Scientist: The target is a bacterial Pleckstrin homology domain-containing protein from Ammoniphilus sp. CFH 90114.

Target sequence: MSLQISLHIQERLEKGKSAQLMQMEASSFFHYLEREMSCTDKVYISKKRMFFYCDQVRYDYKLNGNYIVREVDSKGWIEVCLYVKEFDISPTPGGIKIKLIMQRGTTKWQAQTILAYSL

Starting minibinder: MSEEEYLRLYRAYYEELRRKLEALLEAAKDPALKRKIREHLELLRDVYEEYVSWFKTGKMEARQGSKAMLDAKADFSRVVEESARRVAAE

Here is the predicted structure of the unmutated complex.
Amino acid sequence: MSLQISLHIQERLEKGKSAQLMQMEASSFFHYLEREMSCTDKVYISKKRMFFYCDQVRYDYKLNGNYIVREVDSKGWIEVCLYVKEFDISPTPGGIKIKLIMQRGTTKWQAQTILAYSL
Amino acid sequence: MSEEEYLRLYRAYYEELRRKLEALLEAAKDPALKRKIREHLELLRDVYEEYVSWFKTGKMEARQGSKAMLDAKADFSRVVEESARRVAAE
């Protein structure tokens, strides 16, 4: 009984660590994206991709395998969020809603936010 | 605005902008500029198809759809203008 309880606690702690890593990845990505969106009041959405124009420069965010990738004017790309299985974007009256389905190993995590346009 | 009026108007805007970008693609000489214009055409099509789908399936209200259409027209008109300036500068 004591050994079974100890193993159960270790497993819960390891799943908690994995979920915390994915939550940190998602939070960092949402913050990064919010800052970049501050220059626009419109985002274009096409399934697994979003883009917007800031001073005629196009910013793209798209799912590539299990990473969200950022590109500027189709040049250079940066991985901005790891562990992503689904990148779901939808419009809201004053911004966008983003839902991420994430997975690290056998642990799954869901993160979502609503990002409002700066006015 | 009715669904039929929205779709007709958006199709007209899309086709006008598409024709302009296609003409610029044909006129452009720099391969890098040609690739950029082809990408603009792909994005224009993707936005048009997605917004039409959202409007038809009720994911956008008519007022939201009208604003989104006008925003897209404005942004892609600026893209057309910038592409035209770059072709002229060749």
């Amino acid at each position: 009984m004591s050994l079974q309880i100890s193993l159960h606690i270790q497993e819960r702690l390891e799943k908690g660590k994995s979920a915390q890593l994915m939550q940190m990845e998602a939070s960092s990505f949402f913050h990064y994206l919010e800052r970049e969106m501050s220059c626009t009041d419109k985002v274009y959405i096409s399934k697994k991709r979003m883009f917007f124009y800031c001073d005629q420069v196009r910013y793209d965010y798209k799912l590539n395998g299990n990473y969200i990738v950022r590109e500027v004017d189709s040049k250079g790309w940066i991985e901005v969020c790891l562990y992503v299985k689904e990148f779901d974007i939808s419009p809201t009256p004053g911004g966008i809603k983003i839902k991420l389905i994430m997975q690290r190993g056998t642990t799954k995590w869901q993160a979502q936010t609503i990002l409002a346009y700066s006015l | 605005m009715s669904e039929e009026e929205y779709l007709r108007l958006y199709r007209a805007y899309y086709e006008e902008l598409r024709r302009k970008l296609e003409a610029l693609l044909e006129a452009a000489k720099d391969p890098a500029l040609k690739r950029k214009i082809r990408e603009h055409l792909e994005l224009l099509r993707d936005v048009y198809e997605e917004y039409v789908s959202w409007f038809k399936t009720g994911k956008m209200e008519a007022r939201q759809g009208s604003k989104a259409m006008l925003d897209a027209k404005a942004d892609f008109s600026r893209v057309v203008e910038e592409s035209a300036r770059r072709v002229a500068a060749e």

No binder here has been made or tested; all structures and binding effects are predictions.

The first round is L43→Y/D71→R/D75→W. Binder L43 rests against target F51 and R58, while both aspartates contact target K42 and Y44. Would the binder lose grip?

Colleague: Yes, its predicted grip loosens, and no reliable pose emerges. Bulkier side chains and lost negative charge may both hurt.

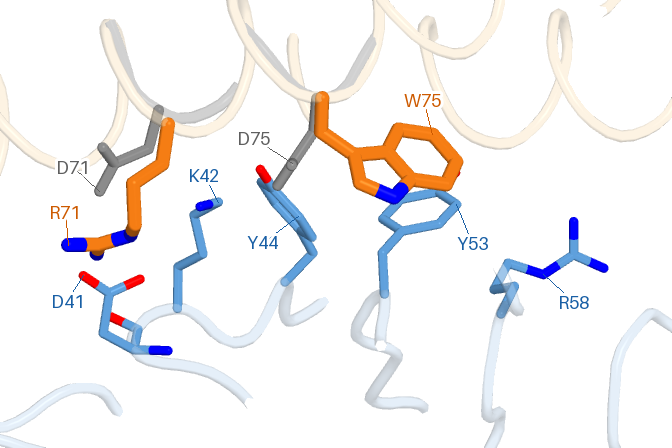
D75→W and D71→R overlaid on the earlier pose near target K42, Y44 and Y53, with old side chains gray, new ones orange and target residues blue. Here and below, any dashes link polar atoms that lie close in one sampled model; the text goes by what most predictions agree on, which may be fewer bonds.

Scientist: Rate E39→R/E50→A/D75→E for affinity. E39 and D75 form salt bridges with target R58 and K42 respectively, and E50 touches target S46.

Colleague: Most likely negative, by prediction. The placement is uncertain, but arginine could repel target R58.

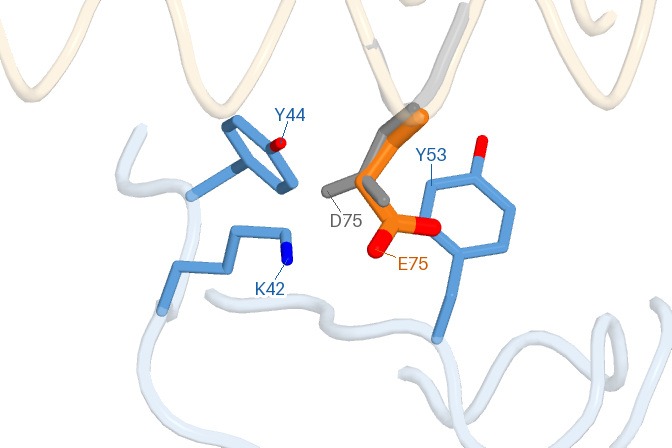
D75→E on the earlier pose, near target K42, Y44 and Y53.

Scientist: Evaluate Q64→E/D75→Q. Q64 grazes target T92, and D75, besides its salt bridge, hydrogen-bonds to target Y44.

Colleague: Predicted affinity decreases, with no dependable pose. Neutral glutamine cannot keep that bridge, which may matter.

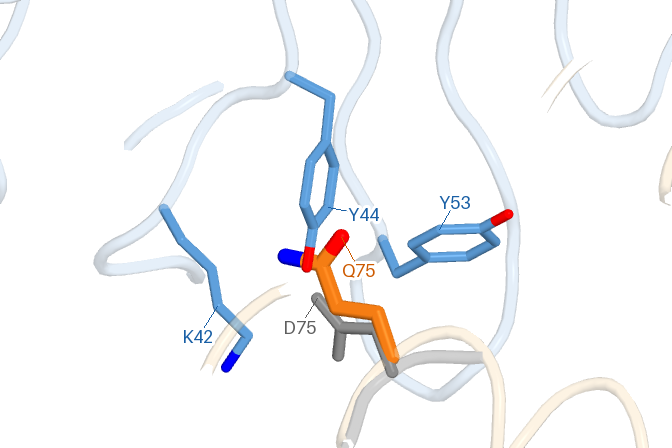
D75→Q on the earlier pose, beside target K42, Y44 and Y53.

Scientist: True or false: E39→D/E50→D, shortening the acids at target R58 and S46, would favor binding.

Colleague: False; it is predicted to disfavor binding. The contacts are unresolved, but aspartates may fall short of those partners.

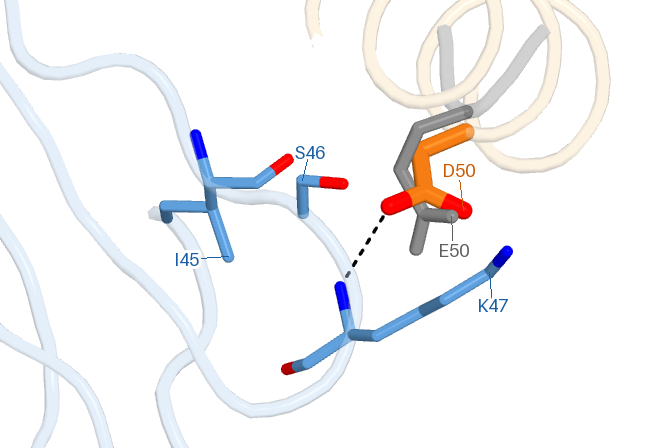
E50→D with target I45, S46 and K47.

Scientist: Would L43→V/D71→E loosen the grip? L43 lies against target F51, and loop residue D71 has a backbone hydrogen bond with target Y44.

Colleague: Yes, the modelled grip loosens, without a clear pose. Valine may cover target F51 less well, and it suits helices less than leucine.

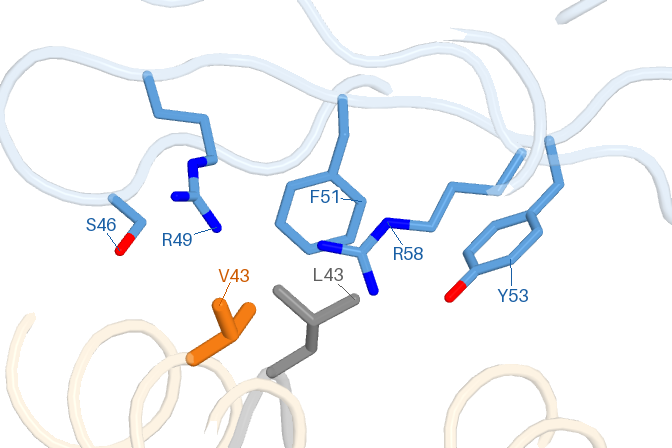
L43→V near target F51, Y53 and R58.

Scientist: How would you rate V47→T/D71→H? V47 sits against target Y44 and F51, and D71 against target K42.

Colleague: Negative, the prediction suggests, so the starting design remains the incumbent. No pose is trustworthy, though threonine's hydroxyl may suit that aromatic patch poorly.

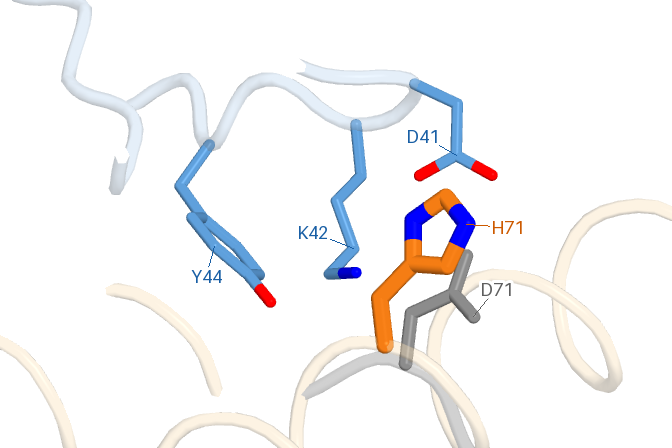
D71→H on the earlier pose, near target D41, K42 and Y44.

Scientist: What does H40→N/S53→E do to affinity? Both are in helix 2, where H40 brushes target R58 and S53 has no steady partner.

Colleague: Computed affinity increases greatly, making this the incumbent. N40 hydrogen-bonds to target R58, while E53 stays unpaired. The pose shifts: binder E39 trades target R58 for K62, and binder K36 and E42 pair with target E71 and R49 respectively. These salt bridges may explain the gain, though neither mutation is isolated.

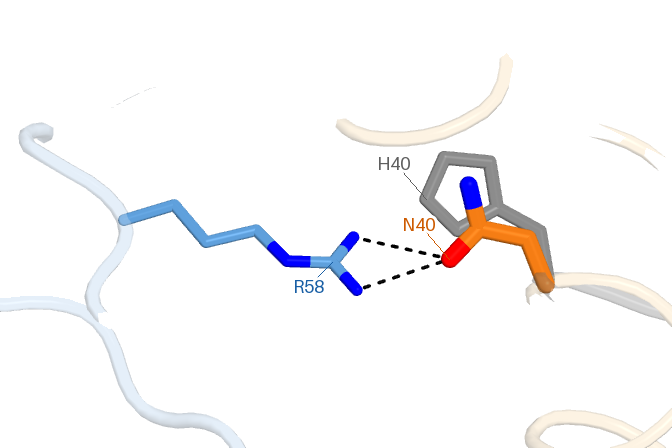
H40→N by target R58, with the old binder laid onto the new pose.

Scientist: True or false: E39→D/E50→D/K59→E would favor binding. E39 pairs with target K62, E50 skims target I45 and P91, and loop residue K59 has no lasting contact.

Colleague: True, as predicted, and it becomes the incumbent. In a shifted pose, D39 bridges target R49 and K62, although binder E42 loses its bridge. D50 hydrogen-bonds to target K47's backbone, binder E53 pairs with that lysine, and E59 grazes target P91. The same two aspartates hurt earlier, so their value seems to depend on the accompanying mutations.

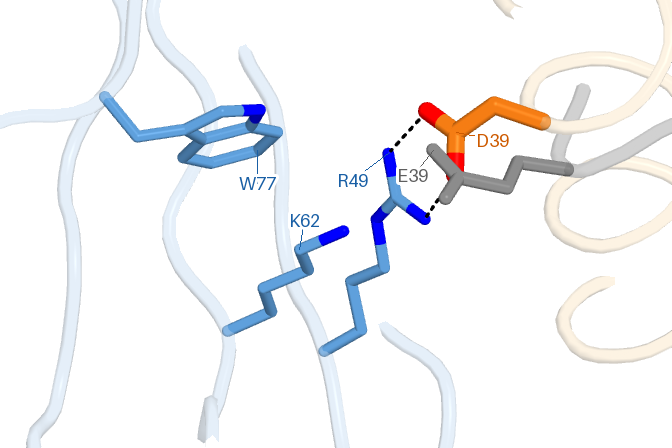
E39→D with target R49, K62 and W77.

Scientist: Would K67→R/D71→R/D75→Q cost grip? K67 brushes target K42, D71 touches target K42 and Y44, and D75 hydrogen-bonds to that tyrosine.

Colleague: Yes, the predicted grip loosens sharply, leaving no credible pose. Extra positive charge near target K42 is a plausible cause.

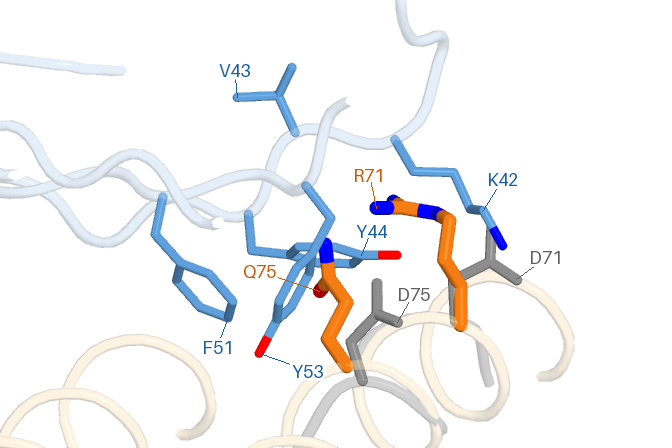
D71→R and D75→Q on the earlier pose, near target K42, Y44 and Y53.

Scientist: Rate L9→K/A68→G. L9, in helix 1, has no steady target contact, and loop residue A68 just reaches target Y44.

Colleague: Strongly negative in the prediction, with no settled pose. Such sparse contacts don't explain it, though glycine might loosen the loop.

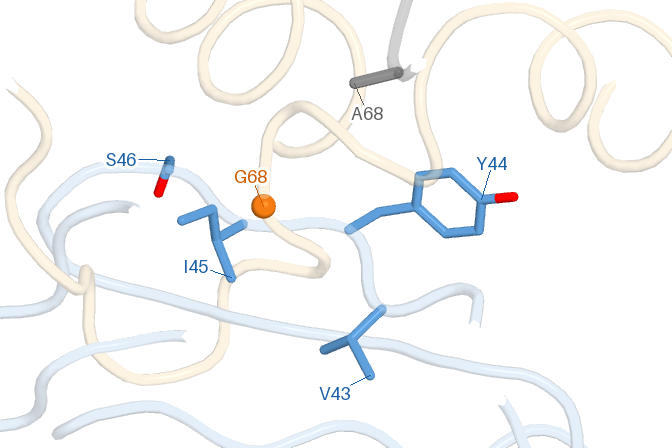
A68→G on the earlier pose, near target V43, Y44 and I45.

Scientist: Evaluate D39→E/D50→R. D39 bridges target R49 and K62, and D50 nestles against target S46 and K47.

Colleague: Expected affinity falls steeply. The geometry is uncertain, but arginine near target K47 probably brings repulsion.

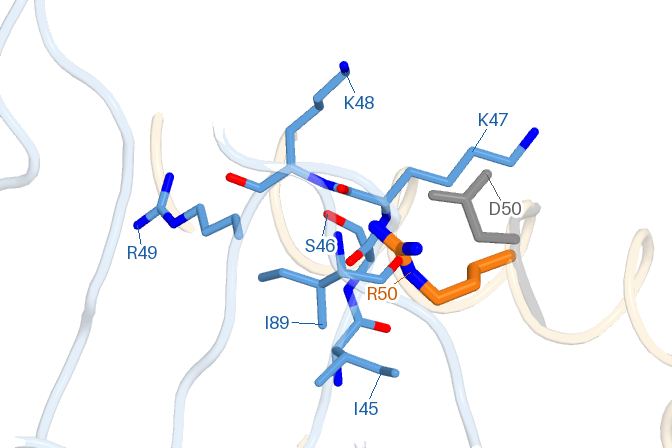
D50→R on the earlier pose, near target S46, K47 and R49.

Scientist: True or false: L43→Q/D50→T/D71→M would favor binding. L43 touches target R49 and F51, D50 holds target K47's backbone, and D71 meets target K42 and Y44.

Colleague: False; predicted binding is far weaker. The binder shifts, putting Q43 on target Y53, T50 by target F51 and R58, and M71 faintly against target P91. Salt bridges to target E71 and R49 disappear, as does binder N40's hydrogen bond, probably outweighing the new contacts.

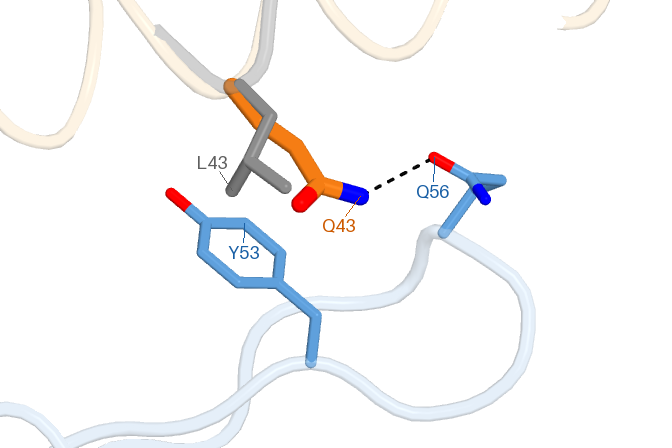
L43→Q near target Y53 and Q56, with the old binder laid onto the new pose.

Scientist: Would L9→K/E61→D/A68→G lose grip? L9 has no steady partner, while E61 and A68 graze target P93 and Y44 respectively.

Colleague: No, its modelled grip tightens, and it becomes the incumbent. K9 and D61 have no steady contacts, and G68 still grazes target Y44. Binder F76 gains contact with that tyrosine as binder D71 loses it, and binder E82 bridges to target R58. Only E61→D separates this from L9→K/A68→G, so it makes the difference here, though its own contacts don't explain why.

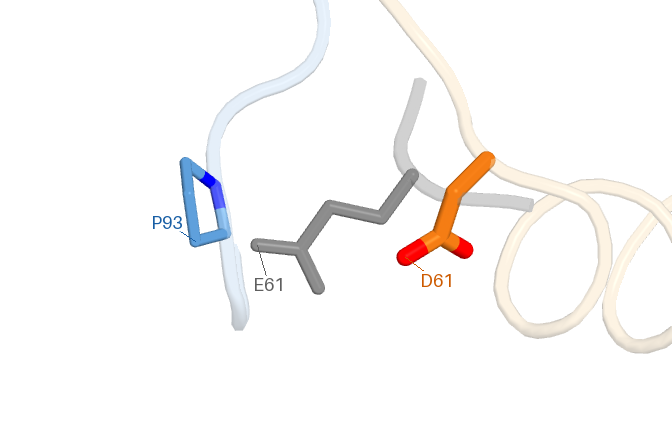
E61→D near target P93.

Scientist: Rate D50→L/Y51→M/R78→M. D50 bonds to target K47's backbone, Y51 leans on target I45, and R78, in helix 3, hydrogen-bonds to target Q56.

Colleague: Strongly negative for predicted affinity. The pose moves: L50 touches target I45, M51 has no steady partner, and M78 meets target Y53 and Q56 without hydrogen bonds. Binder D39 also loses target K62. Nonpolar packing apparently cannot replace those polar links.

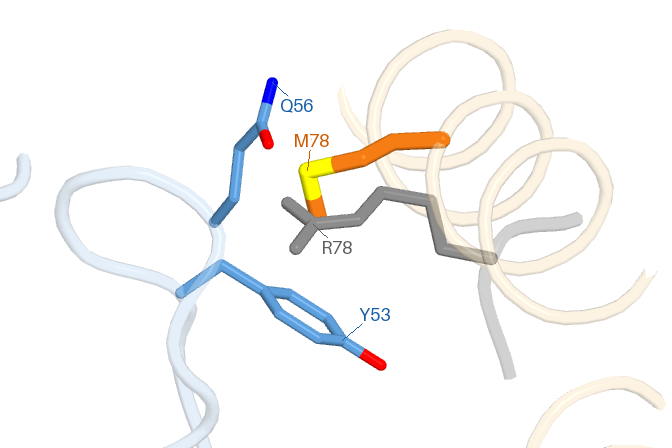
R78→M with target Y53 and Q56.

Scientist: Evaluate D39→T/E53→A. D39 pairs with target R49 and K62, and E53 with target K47.

Colleague: Computed affinity drops greatly, with no convincing pose. Neither replacement can form salt bridges, which is the likely reason.

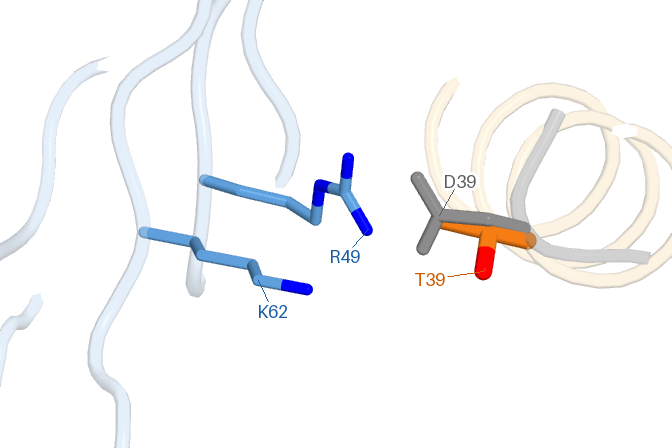
D39→T on the earlier pose, near target R49 and K62.

Scientist: True or false: D39→E/R78→K would favor binding. D39 bridges target R49 and K62, and R78 contacts target Y53 and Q56.

Colleague: True in the prediction, and both mutations are kept. E39 retains the bridge to target K62 but approaches the like-charged target E71. K78 still touches target Y53 and hydrogen-bonds to target Q56. In the binder's loop, S66 gains a hydrogen bond to target V43's backbone and K67 settles against target K42, which may account for the improvement.

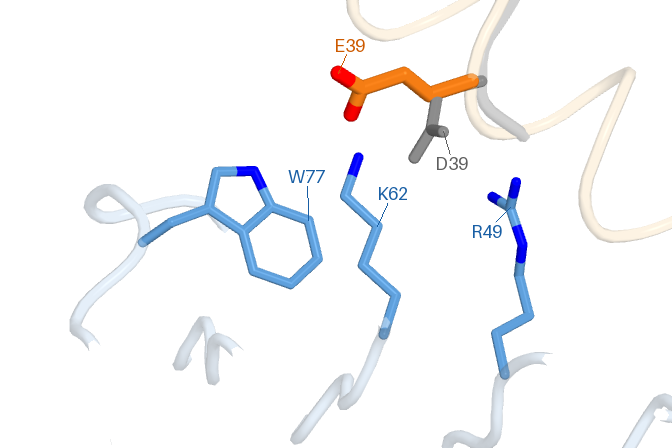
D39→E with target R49, K62 and W77.

Scientist: Which design is best overall?

Colleague: This incumbent, predicted to bind far better than the start: MSEEEYLRKYRAYYEELRRKLEALLEAAKDPALKRKIRENLELLRDVYEDYVEWFKTGEMDARQGSKGMLDAKADFSKVVEESARRVAAE

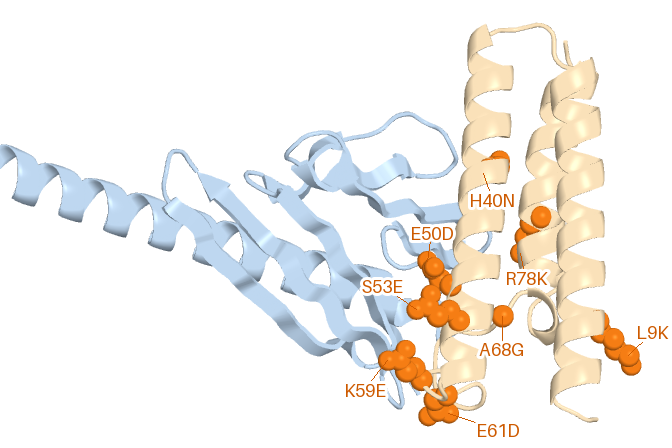
The final complex, with the target pale blue, the binder pale orange and side chains that differ from the start as orange spheres.

Scientist: What does this target want from a binder?

Colleague: The predictions favor acids facing its basic residues: binder E39 or D39 at target K62, E42 at target R49, D50 and E53 at target K47, and E82 at target R58. Binder K36 complements target E71, while binder N40, D75 and K78 supply hydrogen bonds.

They also favor hydrophobic packing, with binder L43, F76 and V79 on target F51, and binder W54 against target I45 and P91. Of those four, only L43 is ever mutated, so the case for the others rests on modelled contacts.

The predictions disfavor variants that remove the charge at binder position 39 or 50, put arginine at 71, or replace L43 or D75. Those mutations always come with others, so blame for any single one remains an inference.